A binder for this site on 3-dehydroquinate dehydratase from Actinomycetes faces a mixed chemical problem. It must satisfy the polar backbone along the edge of a β-strand while covering nonpolar side chains on the neighboring helices, with arginines around the rim. Every structure and binding change described here comes from a computer model's assessment of predicted interfaces, and none is measured.

Target sequence: MSLARFRTPEANQWRIGVIDGPNMPNLGHRSEAIYGPIKSLADLQRLVAELADEIGVAVTPFASNHEGEILDFIHRTALEVDGYVINPAGLTTYGEATRHALDDTGKPVVECHFANTARHFAGVTPPYLAQQSRFTYTATGLVMGLRQYSYLGALLALTLALDDADFLAGGARRH

Starting binder: DPNMLGELRMKNRNGDVVLTIRVYPAERGRTRVEVETPFKTYTFEAADDFELFLVFRYALMNYL

A model of the two together, with the target as the first chain:
Amino acid sequence: MSLARFRTPEANQWRIGVIDGPNMPNLGHRSEAIYGPIKSLADLQRLVAELADEIGVAVTPFASNHEGEILDFIHRTALEVDGYVINPAGLTTYGEATRHALDDTGKPVVECHFANTARHFAGVTPPYLAQQSRFTYTATGLVMGLRQYSYLGALLALTLALDDADFLAGGARRH
Amino acid sequence: DPNMLGELRMKNRNGDVVLTIRVYPAERGRTRVEVETPFKTYTFEAADDFELFLVFRYALMNYL
């Protein structure tokens, strides 16, 4: 069975950074009601790598509790990757430096979350809705609320967007 | 919407949202999936997380 059944054999092997922000290294010790059955960050990264192999793209994972390390990762990979998937996690409402660093790369970015962040704030939350993600405005896309499948959806969405020269790179598009 | 379980949104280079997928609970532990395009909204059901991902894959391949 071809791992590239969604894409032609001639499709580019895009290079994608997958960034996990603060507290994601603690995955597997966090609420199962929110994060589901994933046992560790390593297990999540393996799942993402398996999809990457299936669809014919290359993934470089990076996770840190420290925004400065995430900035350094973005800086050193900016010329080596074609796009990013980011779960900002603990940076979601405050990570302007990370958002700026991603914007500076000029590369497409798909934001993802295990949880539905809109639902998370709805019950108490008019002030919290005013503190929306700092990443969504400039991101190419957003996938949220599907636990580990948010990453899979994000990776696939970014890959197919990269394949579409008119969507991401061309002139006027039916958009 | 407090009942929405999850969402996918994709924007074109002009910043226009061109694909939105919203996921809601349905009967018997299933999910209802609404796929909104510039032309039409489509509705699907998924029995589990695997079928849900297949709906996402279909929508991304056909409507992105």
């Amino acid at each position: 069975m071809s791992l590239a059944r969604f894409r032609t054999p001639e499709a580019n092997q895009w290079r994608i950074g997958v960034i996990d922000g603060p507290n994601m290294p603690n995955l597997g010790h966090r609420s199962e009601a929110i994060y589901g059955p994933i046992k560790s960050l390593a297990d999540l990264q393996r799942l993402v790598a398996e999809l990457a192999d299936e669809i014919g793209v290359a993934v470089t994972p990076f996770a840190s509790n420290h925004e400065g390390e995430i900035l350094d990762f973005i800086h050193r990979t900016a010329l080596e990757v074609d796009g990013y998937v980011i779960n900002p996690a603990g940076l979601t409402t405050y990570g302007e430096a990370t958002r700026h660093a991603l914007d500076d790369t000029g590369k497409p970015v798909v934001e993802c979350h295990f949880a539905n962040t809109a639902r998370h704030f709805a019950g108490v939350t008019p002030p919290y809705l005013a503190q929306q993600s700092r990443f969504t405005y400039t991101a190419t896309g957003l996938v949220m609320g599907l636990r580990q499948y948010s990453y899979l959806g994000a990776l696939l969405a970014l890959t197919l967007a990269l394949d579409d020269a008119d969507f991401l790179a061309g002139g006027a598009r039916r958009h | 919407d407090p009942n929405m379980l999850g969402e996918l949104r994709m924007k074109n280079r002009n910043g226009d949202v061109v694909l939105t997928i919203r996921v809601y609970p349905a009967e018997r532990g299933r999910t209802r999936v609404e796929v909104e395009t510039p032309f039409k909204t489509y509705t699907f059901e998924a029995a589990d997380d695997f079928e849900l991902f297949l709906v996402f894959r279909y929508a991304l391949m056909n409507y992105l």

The binder runs its first strand alongside the target's T140 to M144 and rests its helix against the target's Y149, L152 and L156. All substitutions are in the binder.

Trial 1 combines R9E and F56P. R9 pairs its backbone with the target's L142, and F56, in the helix, rests on the target's L146. The pair is predicted to be severely damaging, and no reliable binding pose emerges. Proline probably disrupts the helix, though the charge reversal could also contribute.

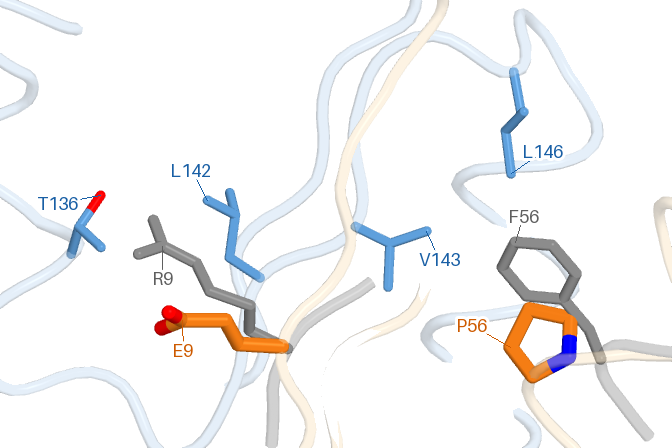
R9E and F56P, overlaid on the earlier pose near target T136, L142, V143 and L146, with old side chains gray, new ones orange and target residues blue. In every panel, a dashed line is a polar contact in that particular model; the text goes by what most predictions agree on, which may be fewer bonds.

Trial 2 makes M4N and G6V. The backbone of M4 hydrogen-bonds to the target's N116, while G6 grazes that residue and the target's M144 to L146. Predicted binding is greatly reduced, and the model cannot place the binder with confidence. Valine may crowd a spot where glycine fits, but M4N is not ruled out.

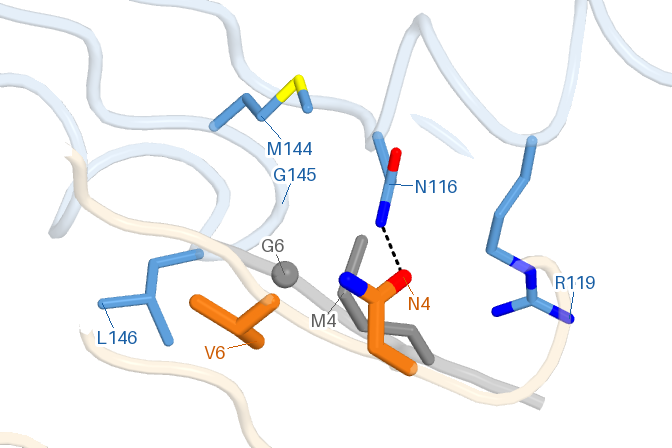
M4N and G6V near target N116, R119, M144, G145 and L146.

Trial 3 introduces V18A and L52Y. V18 lies against the target's F167, and L52 just reaches the target's L146. This variant is predicted to bind worse. A18 still meets F167 and Y52 makes fuller contact with L146, so the contacts offer no clear explanation.

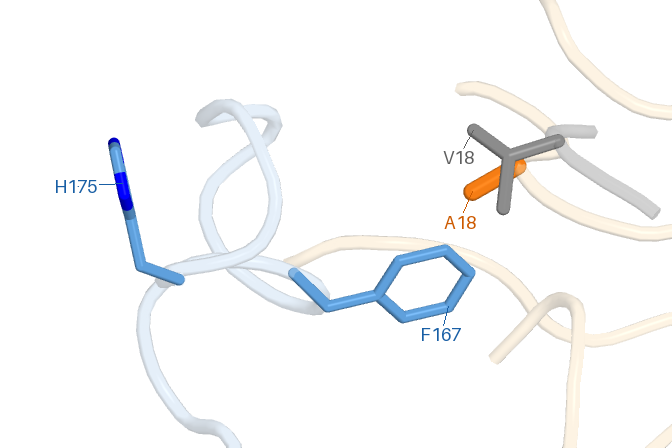
V18A beside target F167 and H175.

Trial 4 pairs L5I with E7D. L5 brushes the target's N116, R119, M144 and G145, while E7 meets M144 through both backbone pairing and packing. The changes are expected to hurt badly. I5 stays peripheral and D7 keeps its contacts. Aspartate's poor fit to β-strands is one possible cause.

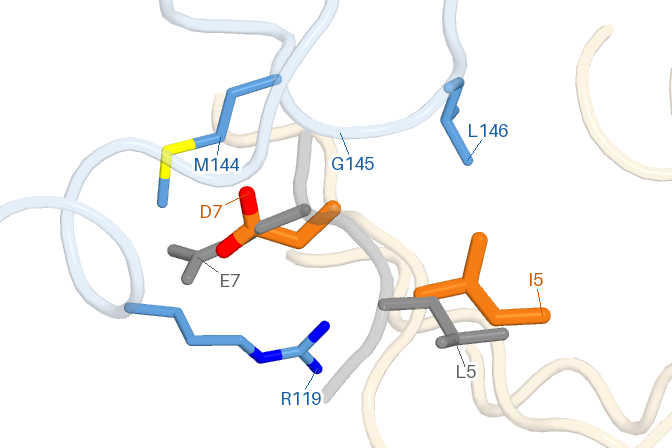
L5I and E7D near target R119, M144, G145 and L146.

Trial 5 combines G6V and E7D, where both original residues adjoin the target's M144. Predicted binding is sharply reduced, with no dependable pose. Both substitutions have now appeared in two unfavorable pairs, which casts suspicion on each without isolating either.

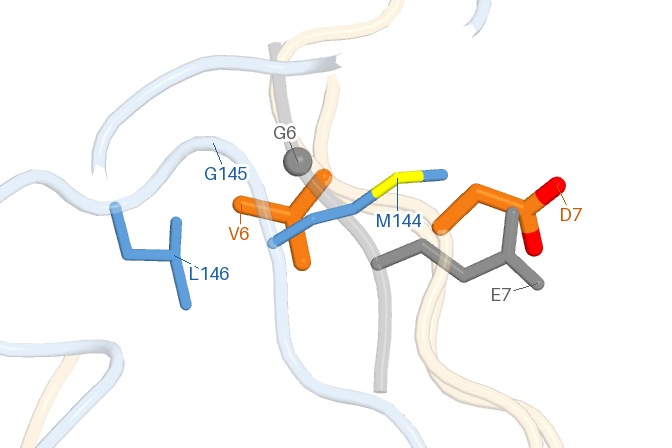
G6V and E7D, overlaid on the earlier pose beside target M144, G145 and L146.

Trial 6 makes V23F and R57F. V23 touches the target's L146, and R57 lies on the target's F6 and L156, close to the like charge of its R5. The pair is predicted to be advantageous and becomes the best design so far. F23 keeps the L146 contact, while F57 reaches the target's L3, L51, L152 and L156. Added nonpolar coverage or relief of repulsion could explain the gain.

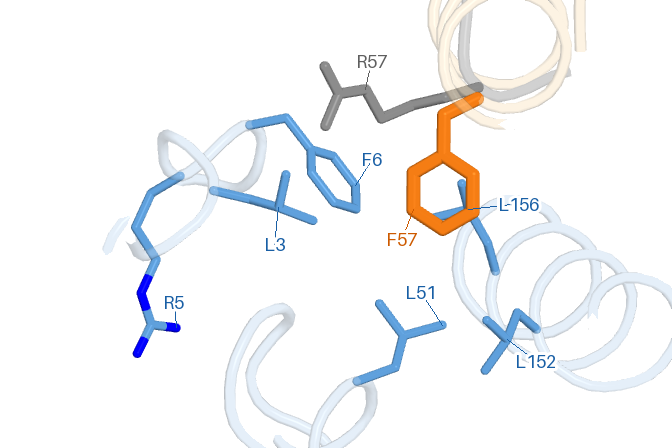
R57F among target L3, R5, F6, L51, L152 and L156.

Trial 7 brings in L8G and N14K. L8 sits against the target's V143, and N14 hydrogen-bonds to the backbone of the target's G170. The variant is predicted to bind far worse and has no trustworthy pose. Glycine would remove packing and loosen the strand, while lysine might forfeit the hydrogen bond.

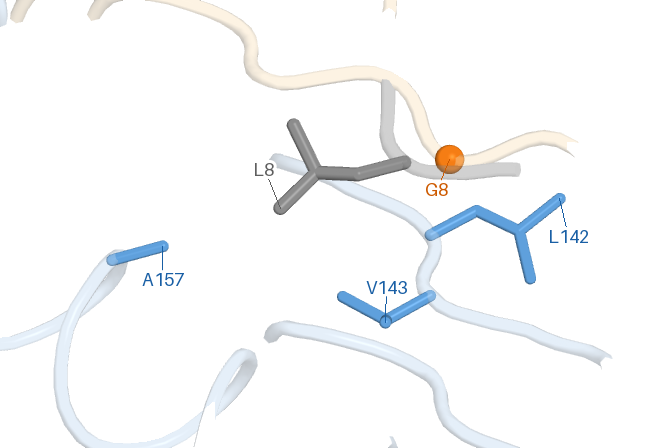
L8G, overlaid on the earlier pose near target L142, V143 and A157.

Trial 8 changes only N12S, at a loop residue that rests on the target's F167. It is predicted to be highly damaging. S12 touches the target's G170 but no longer packs against F167, suggesting that serine is too short to hold this loop against the ring.

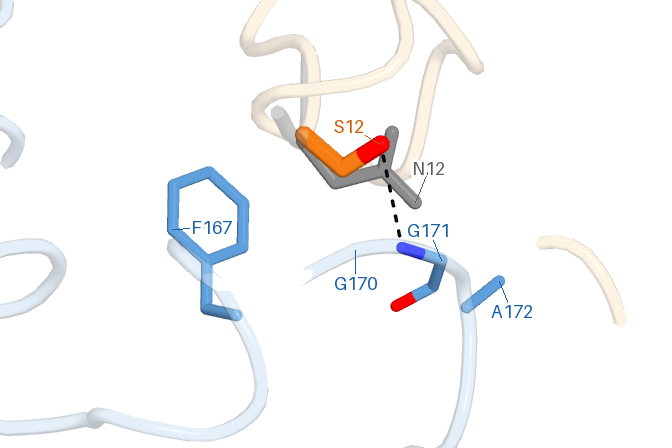
N12S near target F167, G170, G171 and A172.

Trial 9 makes L5D and Y63E. L5 skims the target's N116, R119 and G145, and Y63 has no consistent partner. Predicted binding is much reduced, and the pose becomes uncertain. Such sparse contacts explain little, although the new charges might destabilize the binder's own fold.

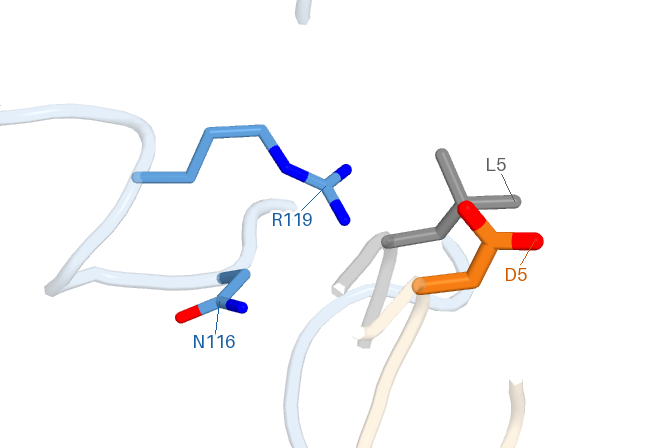
L5D near target N116 and R119.

Trial 10 is E7M alone, at the strand position paired with and lying against the target's M144. Predicted binding is improved, and M7 is carried forward. It keeps both interactions, and the binder's M61 gains contact with the target's L156 and L160. A nonpolar side chain probably suits the neighboring methionine better than a carboxylate, which is costly to shield from water.

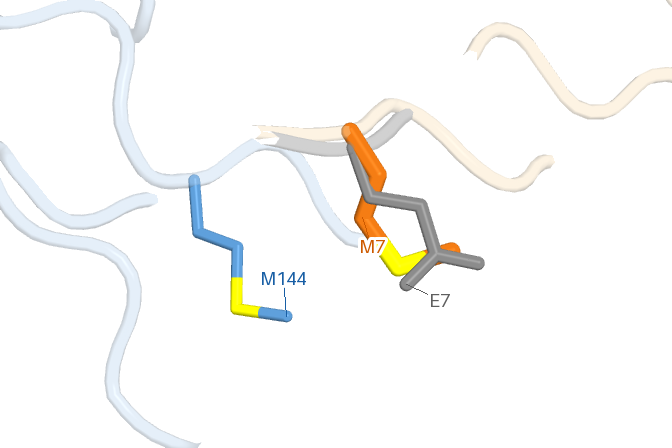
E7M beside target M144.

Trial 11 restores two starting residues through F23V and F57R. F23 contacts the target's L146, and F57 covers the target's L51, L152 and L156. The reversal is expected to hurt greatly. V23 scarcely reaches L146, and R57 retains only L156 from that patch. Lost nonpolar packing is the likely cause, at either or both positions.

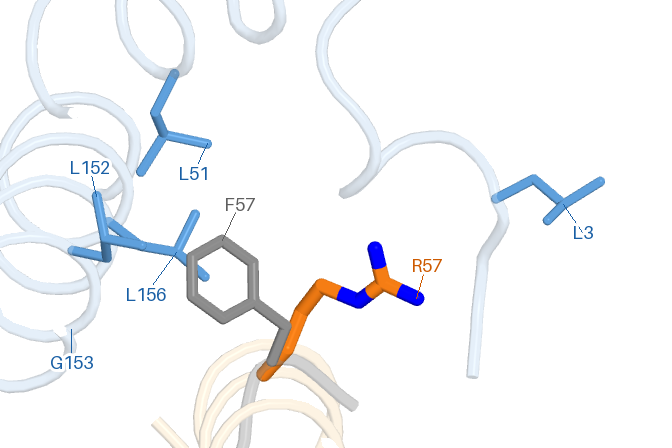
F57R near target L3, L51, L152, G153 and L156.

Trial 12 pairs F57R with F56M, leaving F23 in place. F56 touches the target's V143, L146 and G153, next to the leucine patch under F57. The combination is predicted to bind better and becomes the best design so far. M56 fits against the target's L146, Y149 and G153, while R57 lies on the target's F6 and L156 and hydrogen-bonds to the backbone of its A4. Arginine is thus workable here, so the previous loss may owe more to V23 or to having F56 as arginine's neighbor.

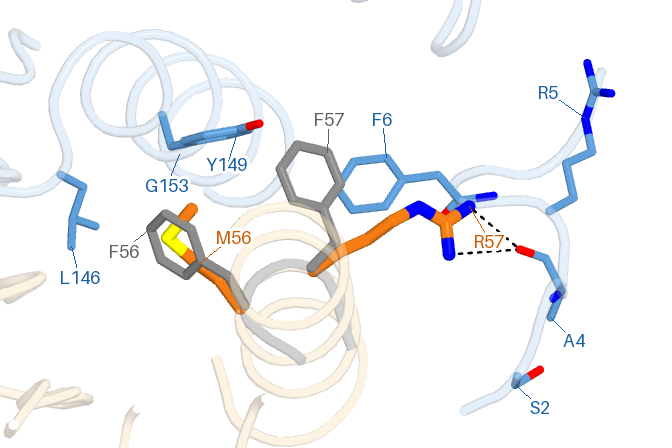
F56M and F57R among target S2, A4, R5, F6, L146, Y149 and G153.

Trial 13 makes R13V and F53H. R13 lies against the target's L168 and hydrogen-bonds to its backbone, while F53 covers the target's Y149, L152 and L156. These substitutions are predicted to be damaging. V13 loses the hydrogen bond and the more polar H53 keeps only L152. A new salt bridge from binder R57 to target E54 apparently does not compensate.

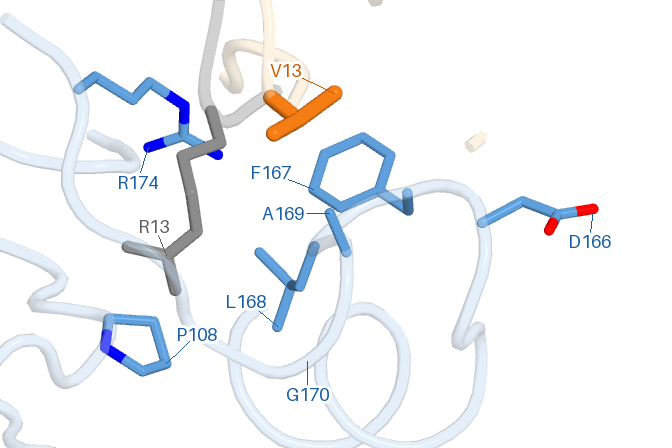
R13V near target P108, D166 to G170 and R174.

Trial 14 introduces M7A and M10W. M7 rests on the target's M144, and M10 nestles among the target's V110, T140, A157 and F167. The variant is predicted to bind much worse. A7 keeps the backbone pairing but loses the packing. W10 additionally reaches the target's G141, L158 and A161, yet contacts along the binder's helix disappear, so its bulk may be displacing the helix.

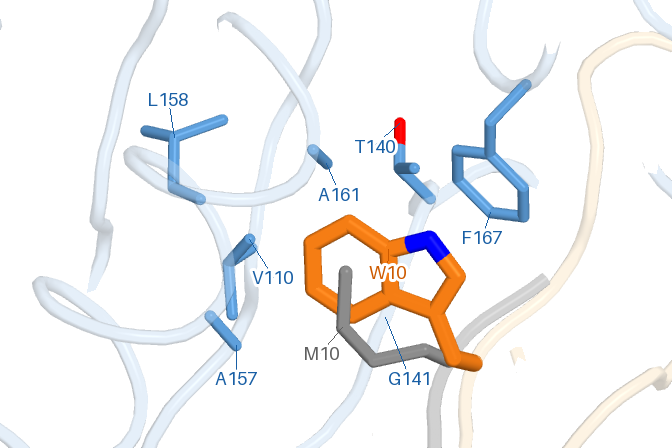
M10W among target V110, T140, G141, A157, L158, A161 and F167.

Trial 15 makes the single substitution M4D, where the backbone hydrogen-bonds to the target's N116. It is expected to hurt. D4 loses that bond and only brushes N116 and the target's R119, perhaps because the loop shifts. A nearby opposite charge does not guarantee a salt bridge.

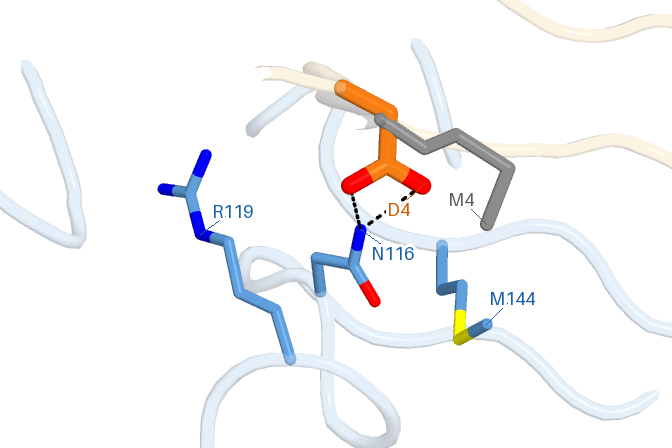
M4D near target N116, R119 and M144.

Trial 16 combines M7I and D49Q. M7 pairs with and leans on the target's M144, while D49 forms a salt bridge with the target's R147 and touches its Y149. Predicted binding is essentially unchanged, so the pair is tolerated but not kept. I7 preserves the M144 interactions, and Q49 keeps Y149 without the salt bridge. That bridge seems dispensable, unless isoleucine masks its loss.

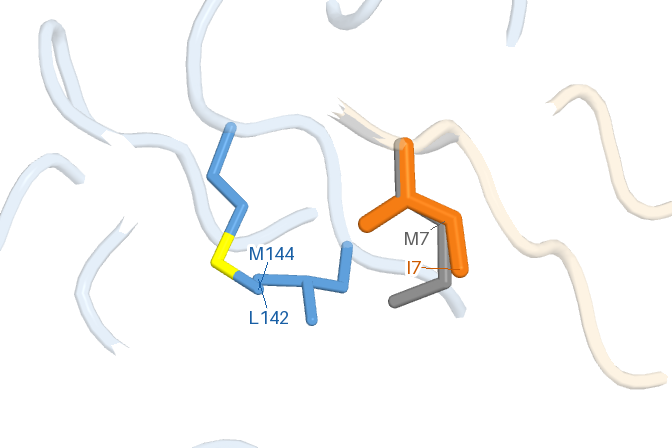
M7I beside target L142 and M144.

Trial 17 makes F23L and M56V. Both original residues touch the target's L146, and M56 also reaches its Y149 and G153. Predicted binding is reduced. L23 still meets L146, but V56 hardly does and loses its other partners. Short, branched valine probably fills this space poorly, though F23L may share the cost.

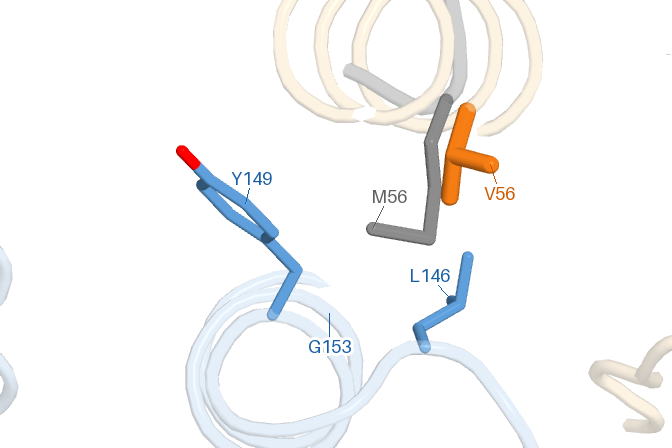
M56V near target L146, Y149 and G153.

The best design overall is the one from trial 12, carrying E7M, V23F and F56M, with position 57 back to arginine. It is predicted to bind far better than the start, with a confidently modelled interface.

Final binder: DPNMLGMLRMKNRNGDVVLTIRFYPAERGRTRVEVETPFKTYTFEAADDFELFLVMRYALMNYL

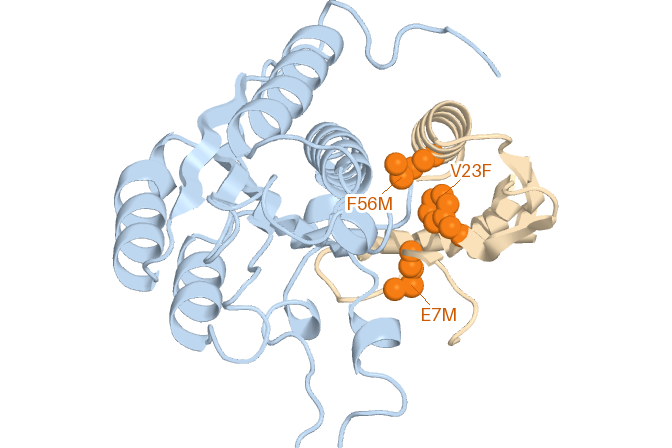
The final complex, with the target pale blue, the binder pale orange and side chains that differ from the start shown as orange spheres.

For this target, the predictions favor a binder strand whose positions 7, 9 and 11 pair with the target's M144, L142 and T140. They favor a nonpolar side chain at 7, methionine or possibly isoleucine, with leucine at 8 and methionine at 10 providing packing. In the loops, they favor methionine over aspartate at 4 and asparagine over serine at 12, beside the target's F167. The target's nonpolar surface from L146 to L160 is best covered by the binder's F23, F53, M56 and L60, while position 57 can be phenylalanine or arginine depending on its neighbors.

The predictions argue most directly against N12S and M4D, each tested alone. Evidence from pairs also suggests avoiding proline or valine at 56, valine at 6, aspartate or alanine at 7, glycine at 8 and tryptophan at 10. Additional contacts appear to help only when they leave the strand pairing and helix packing intact.